The target is a 2'-5' RNA ligase superfamily protein from Alphaproteobacteria.

Target sequence: MIDADPLILTLAFDEPTFARFDGERRRHFPEALNRIPAHATLFHHLPGDRERGVIEAITALARTVPPPEVAVTGLRFTGRGVAYALDSDALARFRARLAQEFAAHLTAQDRQGWRPHVTVQNKVSPDTARALHADLSAGFAPFRFTAPGTLLWRYRGGPWDAVARLPFGENT

Starting nanobody, numbered sequentially along the chain: QVQLQESGGGLVQPGGSLRLSCAASGDVSSIYTVGWYRQSPGKQRELVATITYNGYTKHVYSVKGRFTISRENAKNAWYLQMNSLKPEDTGVYYCHAVTYLLYESWGQGTQVTVSS

A model of the two together, with the target as the first chain:
């Protein structure tokens, strides 16, 4: 039986950066609604019935790309939540090359301009989100991390199922 | 950097019960999902049940209603309660952990034998 549930591709963080983002997510995301760890999505909906091909395509490209440096540049108010904004030209180029590879399968959401972010709060009142945005922004200093790879998941309607860790290559 | 040790296997009659334990050490705060897998002789390792860091569980159809996965956060331990055991449940049971960065760790396995 072919599992057709969609695949999700996210950025892997280094361990200290993950601990920071997920710690804030556990603190600020409503506990009853927080089903997945902190993440930064590259593709929301890749074809689940093509899992082997998806893994092969990502693996082949990722091994040619050194781990990109990623800047965490500030906070974004999202209406009912708060996210950190990410910026990396190298990561954007990697994502764009994959988008070309997957073009026949992308949803409208994944074809649009890509604005990478890490949500630490959602599904709260706008006033609660504005308060957190102000608090986090007041104390925020920009920082950078090196992304070791990407992570592939399967969407199930709740917690995501882990599928594959897909590391970036070494600098050649 | 997560180490897993299983215990609780043994010989049991059909219809009997066993409780398997999995103790984790190392970077246990990084664990996203723990699962129990089993391997019968001559067959591939198969999933039995999983539990996420926030308590969401899944069980495969063949064990649903008979097996229950659970965890004890204070002890960094996970359990598989196996009731109404059948000879088909015989095999080596492995604890498996996946971190939120998708690193995997396996225990060494514990033998479960259901004799007819």
């Amino acid at each position: 039986m072919i599992d057709a549930d969609p695949l999700i591709l996210t950025l892997a963080f280094d361990e200290p950066t993950f601990a920071r983002f997920d710690g804030e997510r556990r603190r600020h995301f409503p506990e009853a609604l927080n089903r997945i760890p902190a993440h930064a999505t590259l593709f929301h909906h890749l074809p689940g019935d093509r899992e082997r091909g998806v893994i092969e395509a990502i693996t082949a490209l990722a091994r040619t790309v050194p781990p990109p440096e990623v800047a965490v540049t500030g906070l974004r108010f999202t209406g009912r939540g708060v996210a950190y904004a990410l910026d990396s030209d190298a990561l954007a180029r990697f994502r764009a090359r994959l988008a070309q590879e997957f073009a026949a399968h992308l949803t409208a959401q994944d074809r649009q301009g890509w604005r990478p972010h890490v949500t630490v709060q959602n599904k709260v009142s706008p006033d609660t989100a504005r308060a957190l945005h102000a608090d986090l922004s007041a104390g925020f200093a920009p920082f950078r991390f090196t992304a070791p790879g990407t992570l592939l998941w399967r969407y199930r309607g709740g917690p995501w199922d882990a599928v594959a860790r897909l590391p970036f290559g070494e600098n050649t | 950097q997560v180490q897993l040790q299983e215990s609780g296997g043994g010989l049991v009659q059909p219809g009997g019960s066993l409780r398997l334990s999995c103790a984790a050490s190392g970077d246990v705060s990084s664990i996203y999902t723990v699962g129990w897998y089993r391997q019968s002789p001559g067959k591939q390792r198969e999933l039995v049940a999983t539990i996420t860091y926030n308590g969401y569980t899944k069980h495969v159809y063949s064990v649903k209603g008979r097996f229950t996965i659970s965890r004890e956060n204070a002890k960094n331990a996970w359990y598989l309660q196996m009731n109404s055991l059948k000879p088909e449940d015989t095999g080596v049971y492995y604890c498996h952990a996946v971190t939120y960065l998708l690193y995997e760790s396996w225990g060494q396995g514990t033998q479960v034998t259901v004799s007819s």

All structures and outcomes here are computational predictions about the binding interface, not measurements.

## Round 1: Y32F and K58R

What happens when the binder gets Y32F in CDR1 and K58R in CDR2?

Result: Predicted binding is weaker, so the starting design remains the current lead. F32 still rests against the target's P37 and W153, but without a hydroxyl it loses the hydrogen bond to the backbone of W160. R58, like lysine, forms a salt bridge with the target's D161 while sitting near the positive R156. The lost hydrogen bond is a plausible cause, though the paired edits cannot be separated.

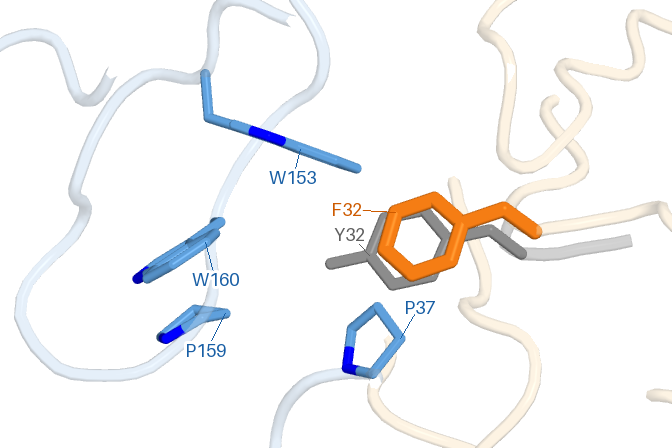
Y32F beside the target's P37, W153, P159 and W160, with the old side chain in gray, the new one in orange and target residues in blue. These views use one predicted model apiece and draw its polar contacts as dashes; the text goes by what most predictions agree on, which may be fewer bonds.

## Round 2: Y100M

How does methionine compare with tyrosine at position 100 of CDR3?

Result: The design is predicted to bind much more tightly, and Y100M is carried into the current lead. Both side chains touch the target's F18 and P37. Elsewhere, the binder's L101 now reaches F18, and its Y56 gains a hydrogen bond to the target's R35. A slender, flexible methionine may fit this hydrophobic spot better than a rigid ring, letting its neighbors settle in.

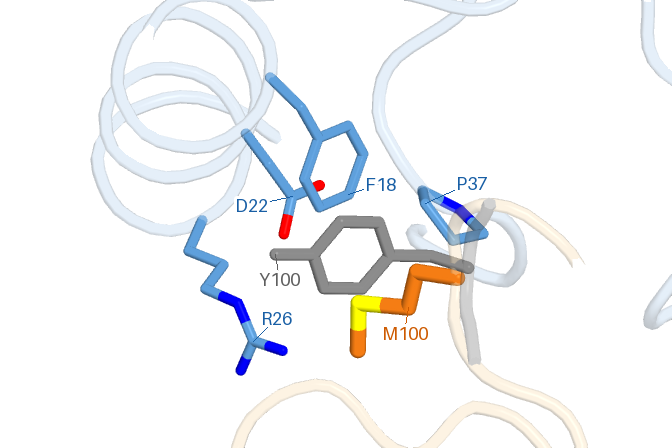
Y100M with the target's F18, D22, R26 and P37.

## Round 3: Y103G

What does removing the side chain at CDR3 position 103 do?

Result: The edit is expected to hurt and is dropped. Y103 lies against the target's R165 and hydrogen bonds to it, and glycine does neither. The backbone of the binder's L101 also loses its hydrogen bond to R165. The ring may help hold this arginine and the loop together, while glycine probably adds unwanted flexibility.

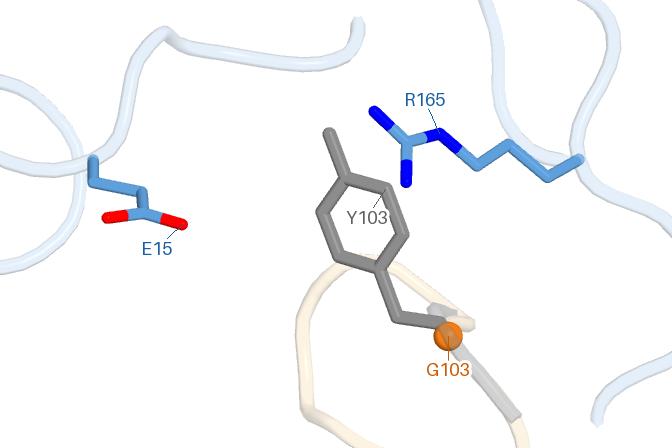
Y103G with the target's E15 and R165.

## Round 4: T52K

What is the effect of a positive charge at position 52 in CDR2?

Result: Predicted binding is about the same, so T52 stays. Lysine keeps threonine's contact with the target's P159 and extends to D161, forming a salt bridge. The pairing may bring little because charges give up favorable interactions with water in order to meet.

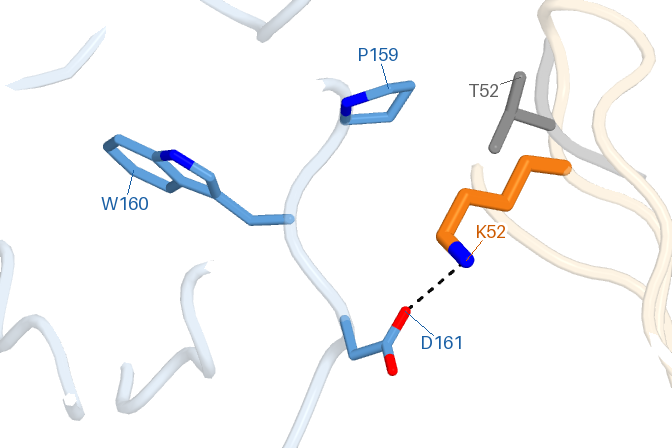
T52K with the target's P159, W160 and D161.

## Round 5: M100L

How does leucine fare in place of the binder's M100?

Result: Predicted binding is much weaker, and methionine is retained. Leucine still touches the target's F18 and P37, but hydrogen bonds disappear elsewhere: from the binder's Y56 to R35, and from its L101 backbone to R165. Hydrophobicity alone does not seem to suffice. Branched leucine, like the tyrosine ring, may be less able to adopt the shape this spot requires.

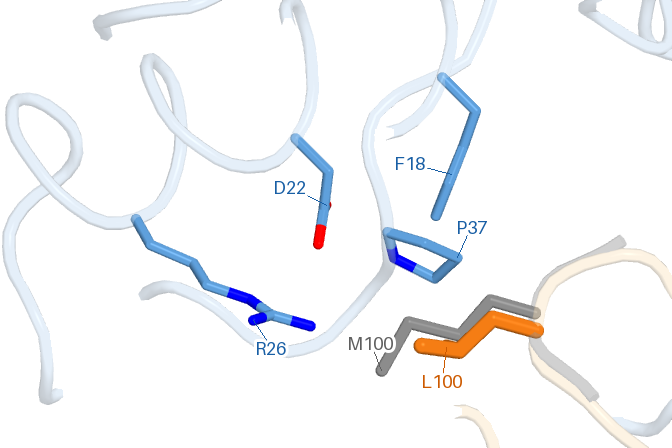
M100L with the target's F18, D22, R26 and P37.

## Round 6: L101D

What if CDR3 carries an acidic residue at position 101?

Result: The design is predicted to bind more weakly, so L101 stays. Leucine nestles against the target's E15 and F18. Aspartate gives up those contacts, while keeping the backbone hydrogen bond to R165 and adding a salt bridge to it. The charge pair apparently cannot repay the lost hydrophobic contact, and the nearby negative E15 may add to the cost.

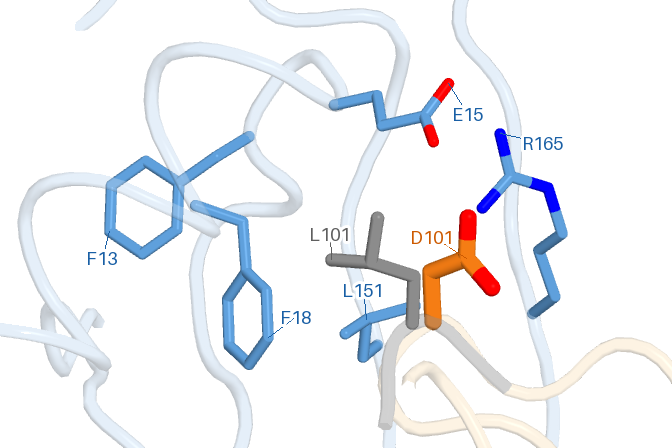
L101D with the target's F13, E15, F18, L151 and R165.

## Round 7: Y103F

What does the hydroxyl of the binder's Y103 contribute?

Result: Predicted binding hardly changes, and the current lead keeps tyrosine. Phenylalanine loses the hydrogen bond to the target's R165 but still lies against it. Taken with Y103G, this suggests that the ring matters more than the hydroxyl. Aromatic faces are good partners for arginine's flat, positively charged end.

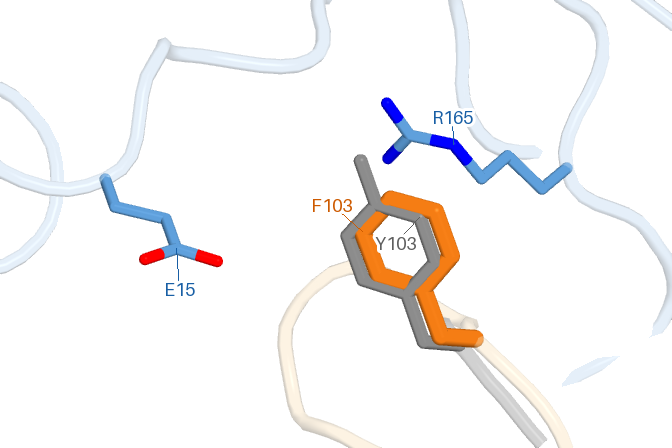
Y103F with the target's E15 and R165.

## Round 8: Y53I and M100L

What comes of combining Y53I in CDR2 with M100L in CDR3?

Result: The pair is expected to hurt, and neither edit is kept. Y53 touches the target's R26, whereas isoleucine finds no lasting partner. L100 still meets F18 and P37, but the binder's Y32 slips off P37. M100L is the likely culprit, given round 5. The predicted loss is smaller this time, for reasons the contacts do not reveal.

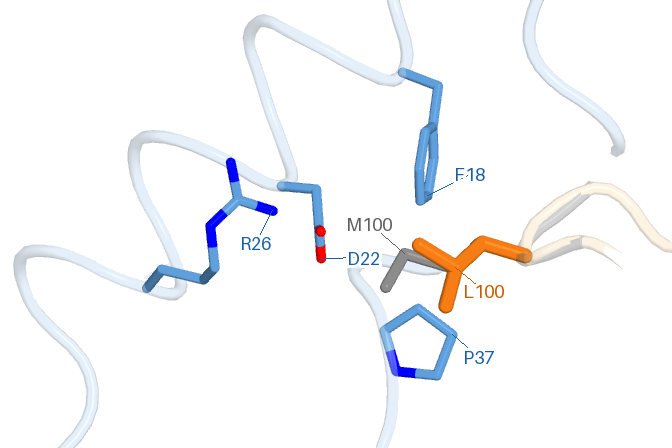
M100L with the target's F18, D22, R26 and P37.

## Round 9: Y53M

How does the design respond to methionine at CDR2 position 53?

Result: The edit is expected to make no real difference, so Y53 remains. Methionine trades tyrosine's contact with the target's R26 for one with the hydrophobic I36. The exchange may simply be even, which suggests that the R26 contact is replaceable.

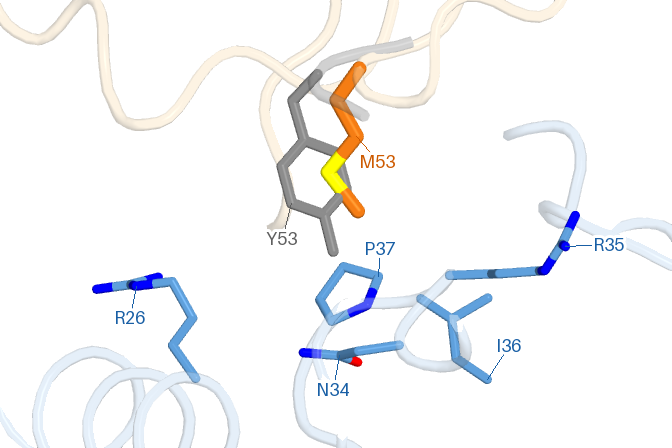
Y53M with the target's R26, N34, R35, I36 and P37.

## Round 10: T33S and E104Q

What follows from T33S in CDR1 together with E104Q in CDR3?

Result: Predicted binding is stronger, and both edits join the current lead. Neither position makes a consistent contact with the target, before or after. The binder even loses the contact between its T52 and the target's P159, along with the hydrogen bond from its Y56 to R35. The contacts do not explain the gain. Removing a methyl group or a negative charge could act indirectly, but neither edit can be credited alone.

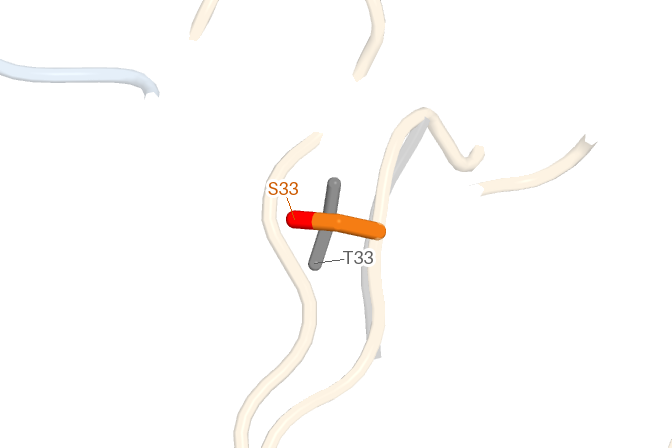
T33S, with no target residue close enough to be drawn.

## Round 11: Y56G

What happens when CDR2 position 56 is reduced to glycine?

Result: Predicted binding is essentially unchanged, and Y56 stays. The tyrosine leans on the target's P159, and glycine leaves that contact unreplaced. Aromatic rings often pair well with proline, but this particular pairing seems to contribute little.

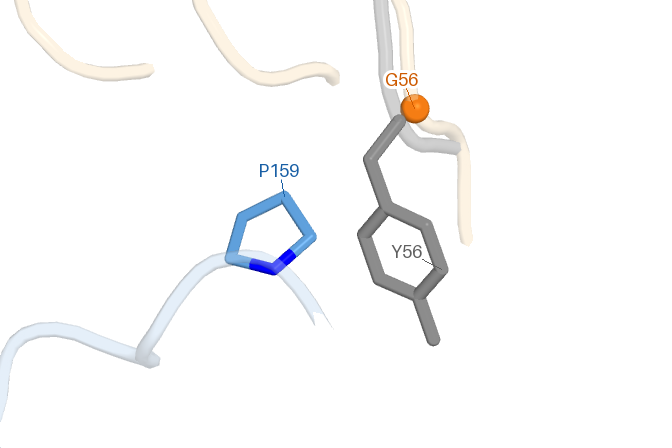
Y56G with the target's P159.

## Round 12: Y32R

How does arginine perform at position 32 of CDR1?

Result: The design is predicted to bind much more weakly, so Y32 is retained. Tyrosine fits against the target's P37, W153 and W160. Arginine keeps the W153 contact and a hydrogen bond to the W160 backbone, but loses the rest of that fit. The binder's D27 also ends up near the target's similarly charged E15. The hydrogen bond alone appears insufficient, and these nonpolar surroundings probably suit a ring better than a charge.

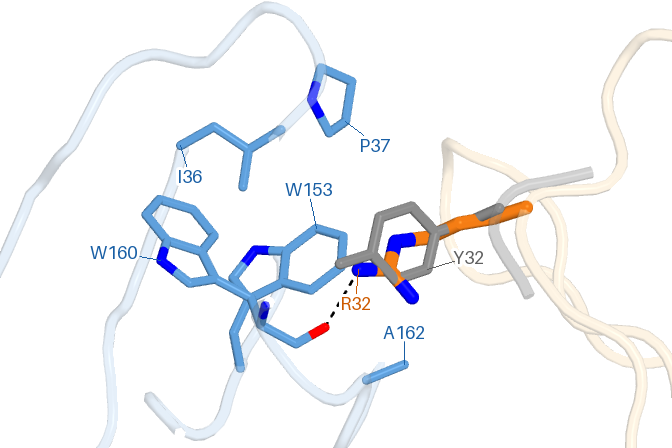
Y32R with the target's I36, P37, W153, W160 and A162.

## Round 13: Y56F

What changes if the binder's Y56 becomes phenylalanine?

Result: The prediction is for similar binding, and the edit is not adopted. Phenylalanine sits against the target's P159 just as tyrosine does. Since glycine is also tolerated, neither the hydroxyl nor the ring appears important here.

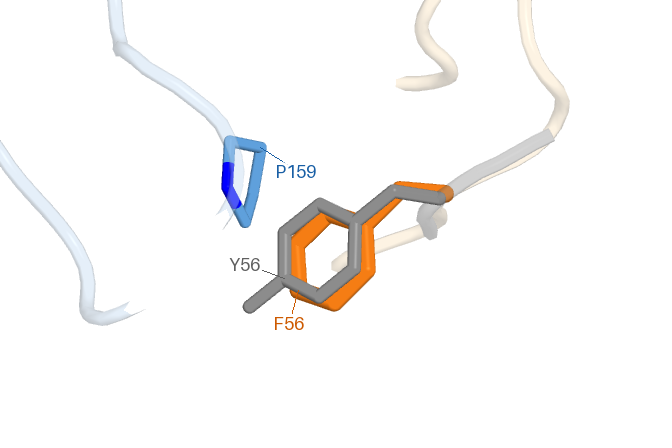
Y56F with the target's P159.

## Round 14: L102F

What does a larger hydrophobic residue do at CDR3 position 102?

Result: L102F is expected to hurt, so leucine stays. L102 sits among the target's strand residues L151, W153, A162 and R165. Phenylalanine keeps these contacts and adds L152 and A164, while the binder's Y53 gains a hydrogen bond to the target's I36 backbone. These additions do not account for the decline. The ring may crowd a site that leucine already fills well.

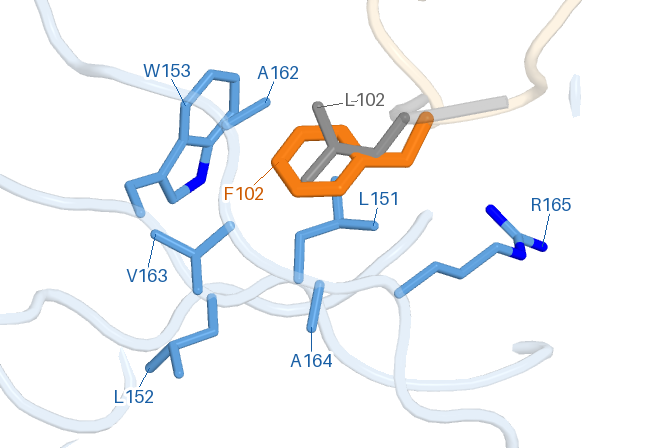
L102F with the target's L151, L152, W153, A162, V163, A164 and R165.

## Round 15: V98F

What does a larger hydrophobic residue do at CDR3 position 98?

Result: The design is predicted to bind more tightly, and V98F enters the current lead. Valine only grazes the target's A162, whereas phenylalanine covers both A162 and V163. The binder's Y32 now also meets A162, and its L102 reaches A164. The ring probably fills spare room over this nonpolar strand, drawing the neighboring side chains into a closer fit.

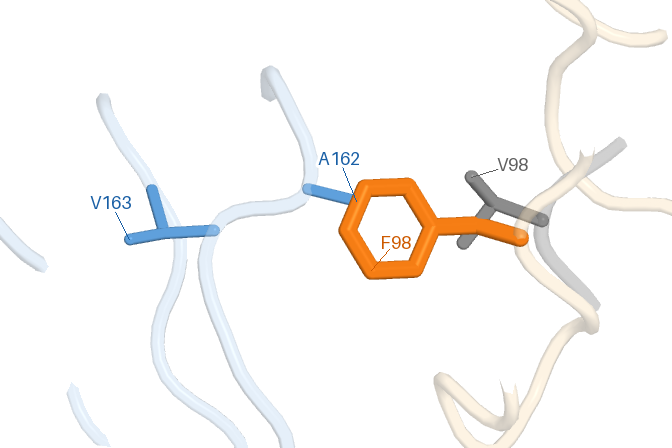
V98F with the target's A162 and V163.

## Round 16: F98I and L101M

How do the CDR3 edits F98I and L101M work together?

Result: Predicted binding is weaker, and both are discarded. I98 touches the target's A162 but misses V163, and the contacts just gained by the binder's Y32 and L102 vanish. M101 keeps the target's F18 and the backbone hydrogen bond to R165, while trading E15 for A12, F13 and L151. Shrinking position 98 plausibly undoes the previous gain, but the effect of L101M alone is unknown.

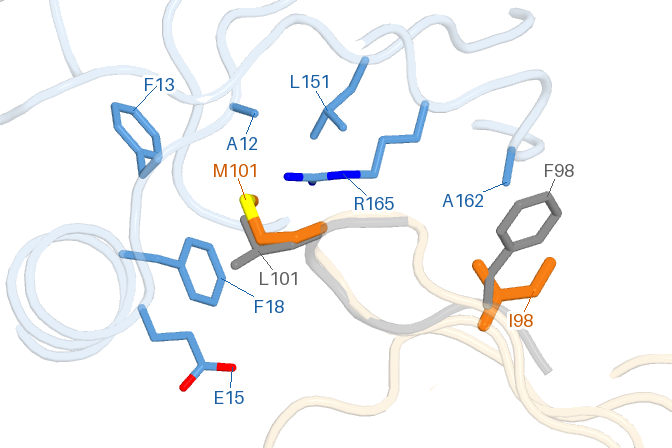
L101M and F98I with the target's A12, F13, E15, F18, L151, A162 and R165.

## Round 17: Y32S

What if the binder's Y32 is replaced by a small polar residue?

Result: Predicted binding is much weaker, and tyrosine stays. Serine still touches the target's W153, but loses P37, A162 and the hydrogen bond to the W160 backbone. The nanobody settles in a different position, with its F98 leaving V163, its D27 pressing against E15, and hydrogen bonds to R35 and R165 breaking. Y32 thus looks like an anchor, with a reach that serine's hydroxyl cannot match.

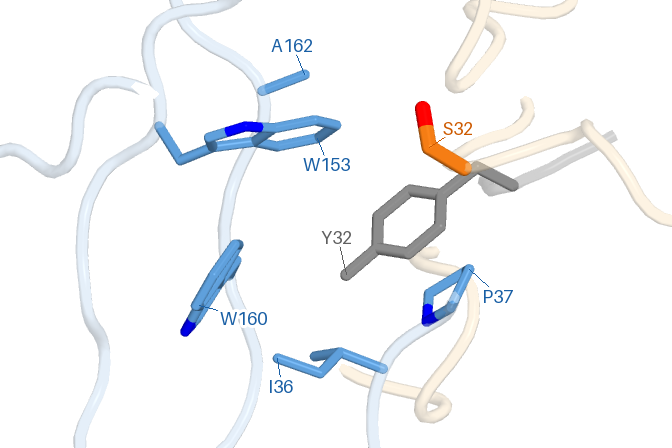
Y32S with the target's I36, P37, W153, W160 and A162.

## Round 18: L101V

How does valine compare with leucine at CDR3 position 101?

Result: The design is predicted to bind more weakly, so L101 is kept. Valine still touches the target's E15 and F18, but the backbone hydrogen bond to R165 is lost. The binder moves on the target, pulling its F98 off V163 and its L102 off L151, and bringing its D27 against E15. Valine is shorter and branches next to the backbone, so it may force the loop to rearrange to stay in contact.

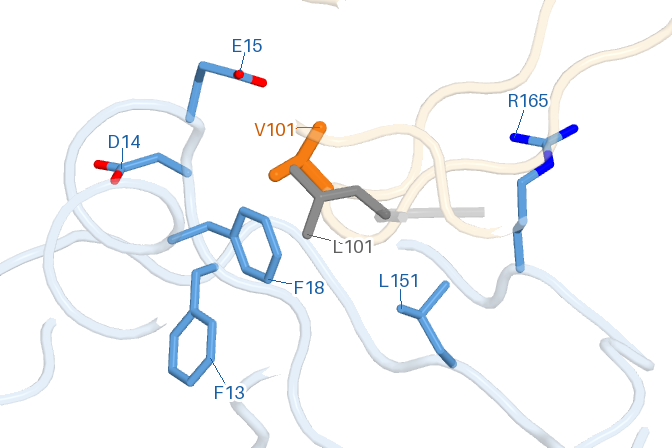
L101V with the target's F13, D14, E15, F18, L151 and R165.

## The final design

The best design overall comes from round 15. It carries T33S, V98F, Y100M and E104Q, has a confidently modelled interface, and is predicted to bind much more tightly than the starting nanobody.

Final sequence: QVQLQESGGGLVQPGGSLRLSCAASGDVSSIYSVGWYRQSPGKQRELVATITYNGYTKHVYSVKGRFTISRENAKNAWYLQMNSLKPEDTGVYYCHAFTMLLYQSWGQGTQVTVSS

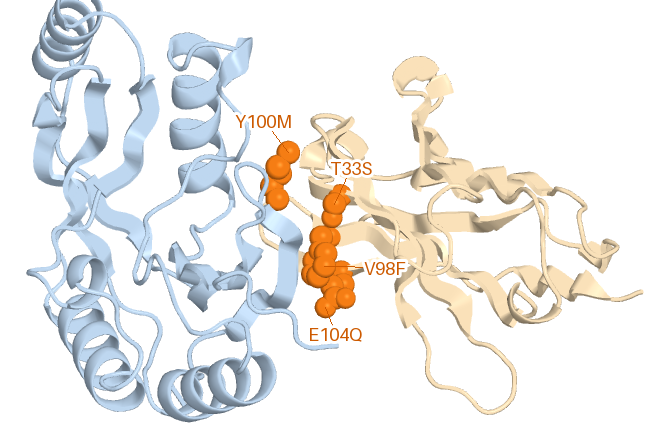
The whole final complex, with the target in pale blue, the binder in pale orange and the side chains that differ from the start as orange spheres.

## What this target wants

The predictions favor a closely fitted, largely hydrophobic CDR3, supported by Y32 in CDR1. That tyrosine supplies both a ring against the target's P37, W153 and A162 and a hydrogen bond to the W160 backbone.

Within CDR3, the favored side chains are phenylalanine at 98 over the target's A162 and V163, and flexible methionine at 100 against F18 and P37. Leucine suits 101, beside E15 and F18 with its backbone bonded to R165, and also 102, on the surface around L151 and W153. Position 103 favors an aromatic ring against R165, with the hydroxyl optional. T33S and E104Q are expected to help as a pair, while CDR2 positions 52, 53 and 56 tolerate the single edits tried.

The predictions argue against arginine or serine at binder position 32, tyrosine or leucine at 100, aspartate or valine at 101, phenylalanine at 102 and glycine at 103. Keeping the binder's D27 away from the target's E15 also seems prudent, though no edit tests this directly. Added salt bridges bring no predicted gain here, and the shape of each side chain appears to matter more than how many residues it touches.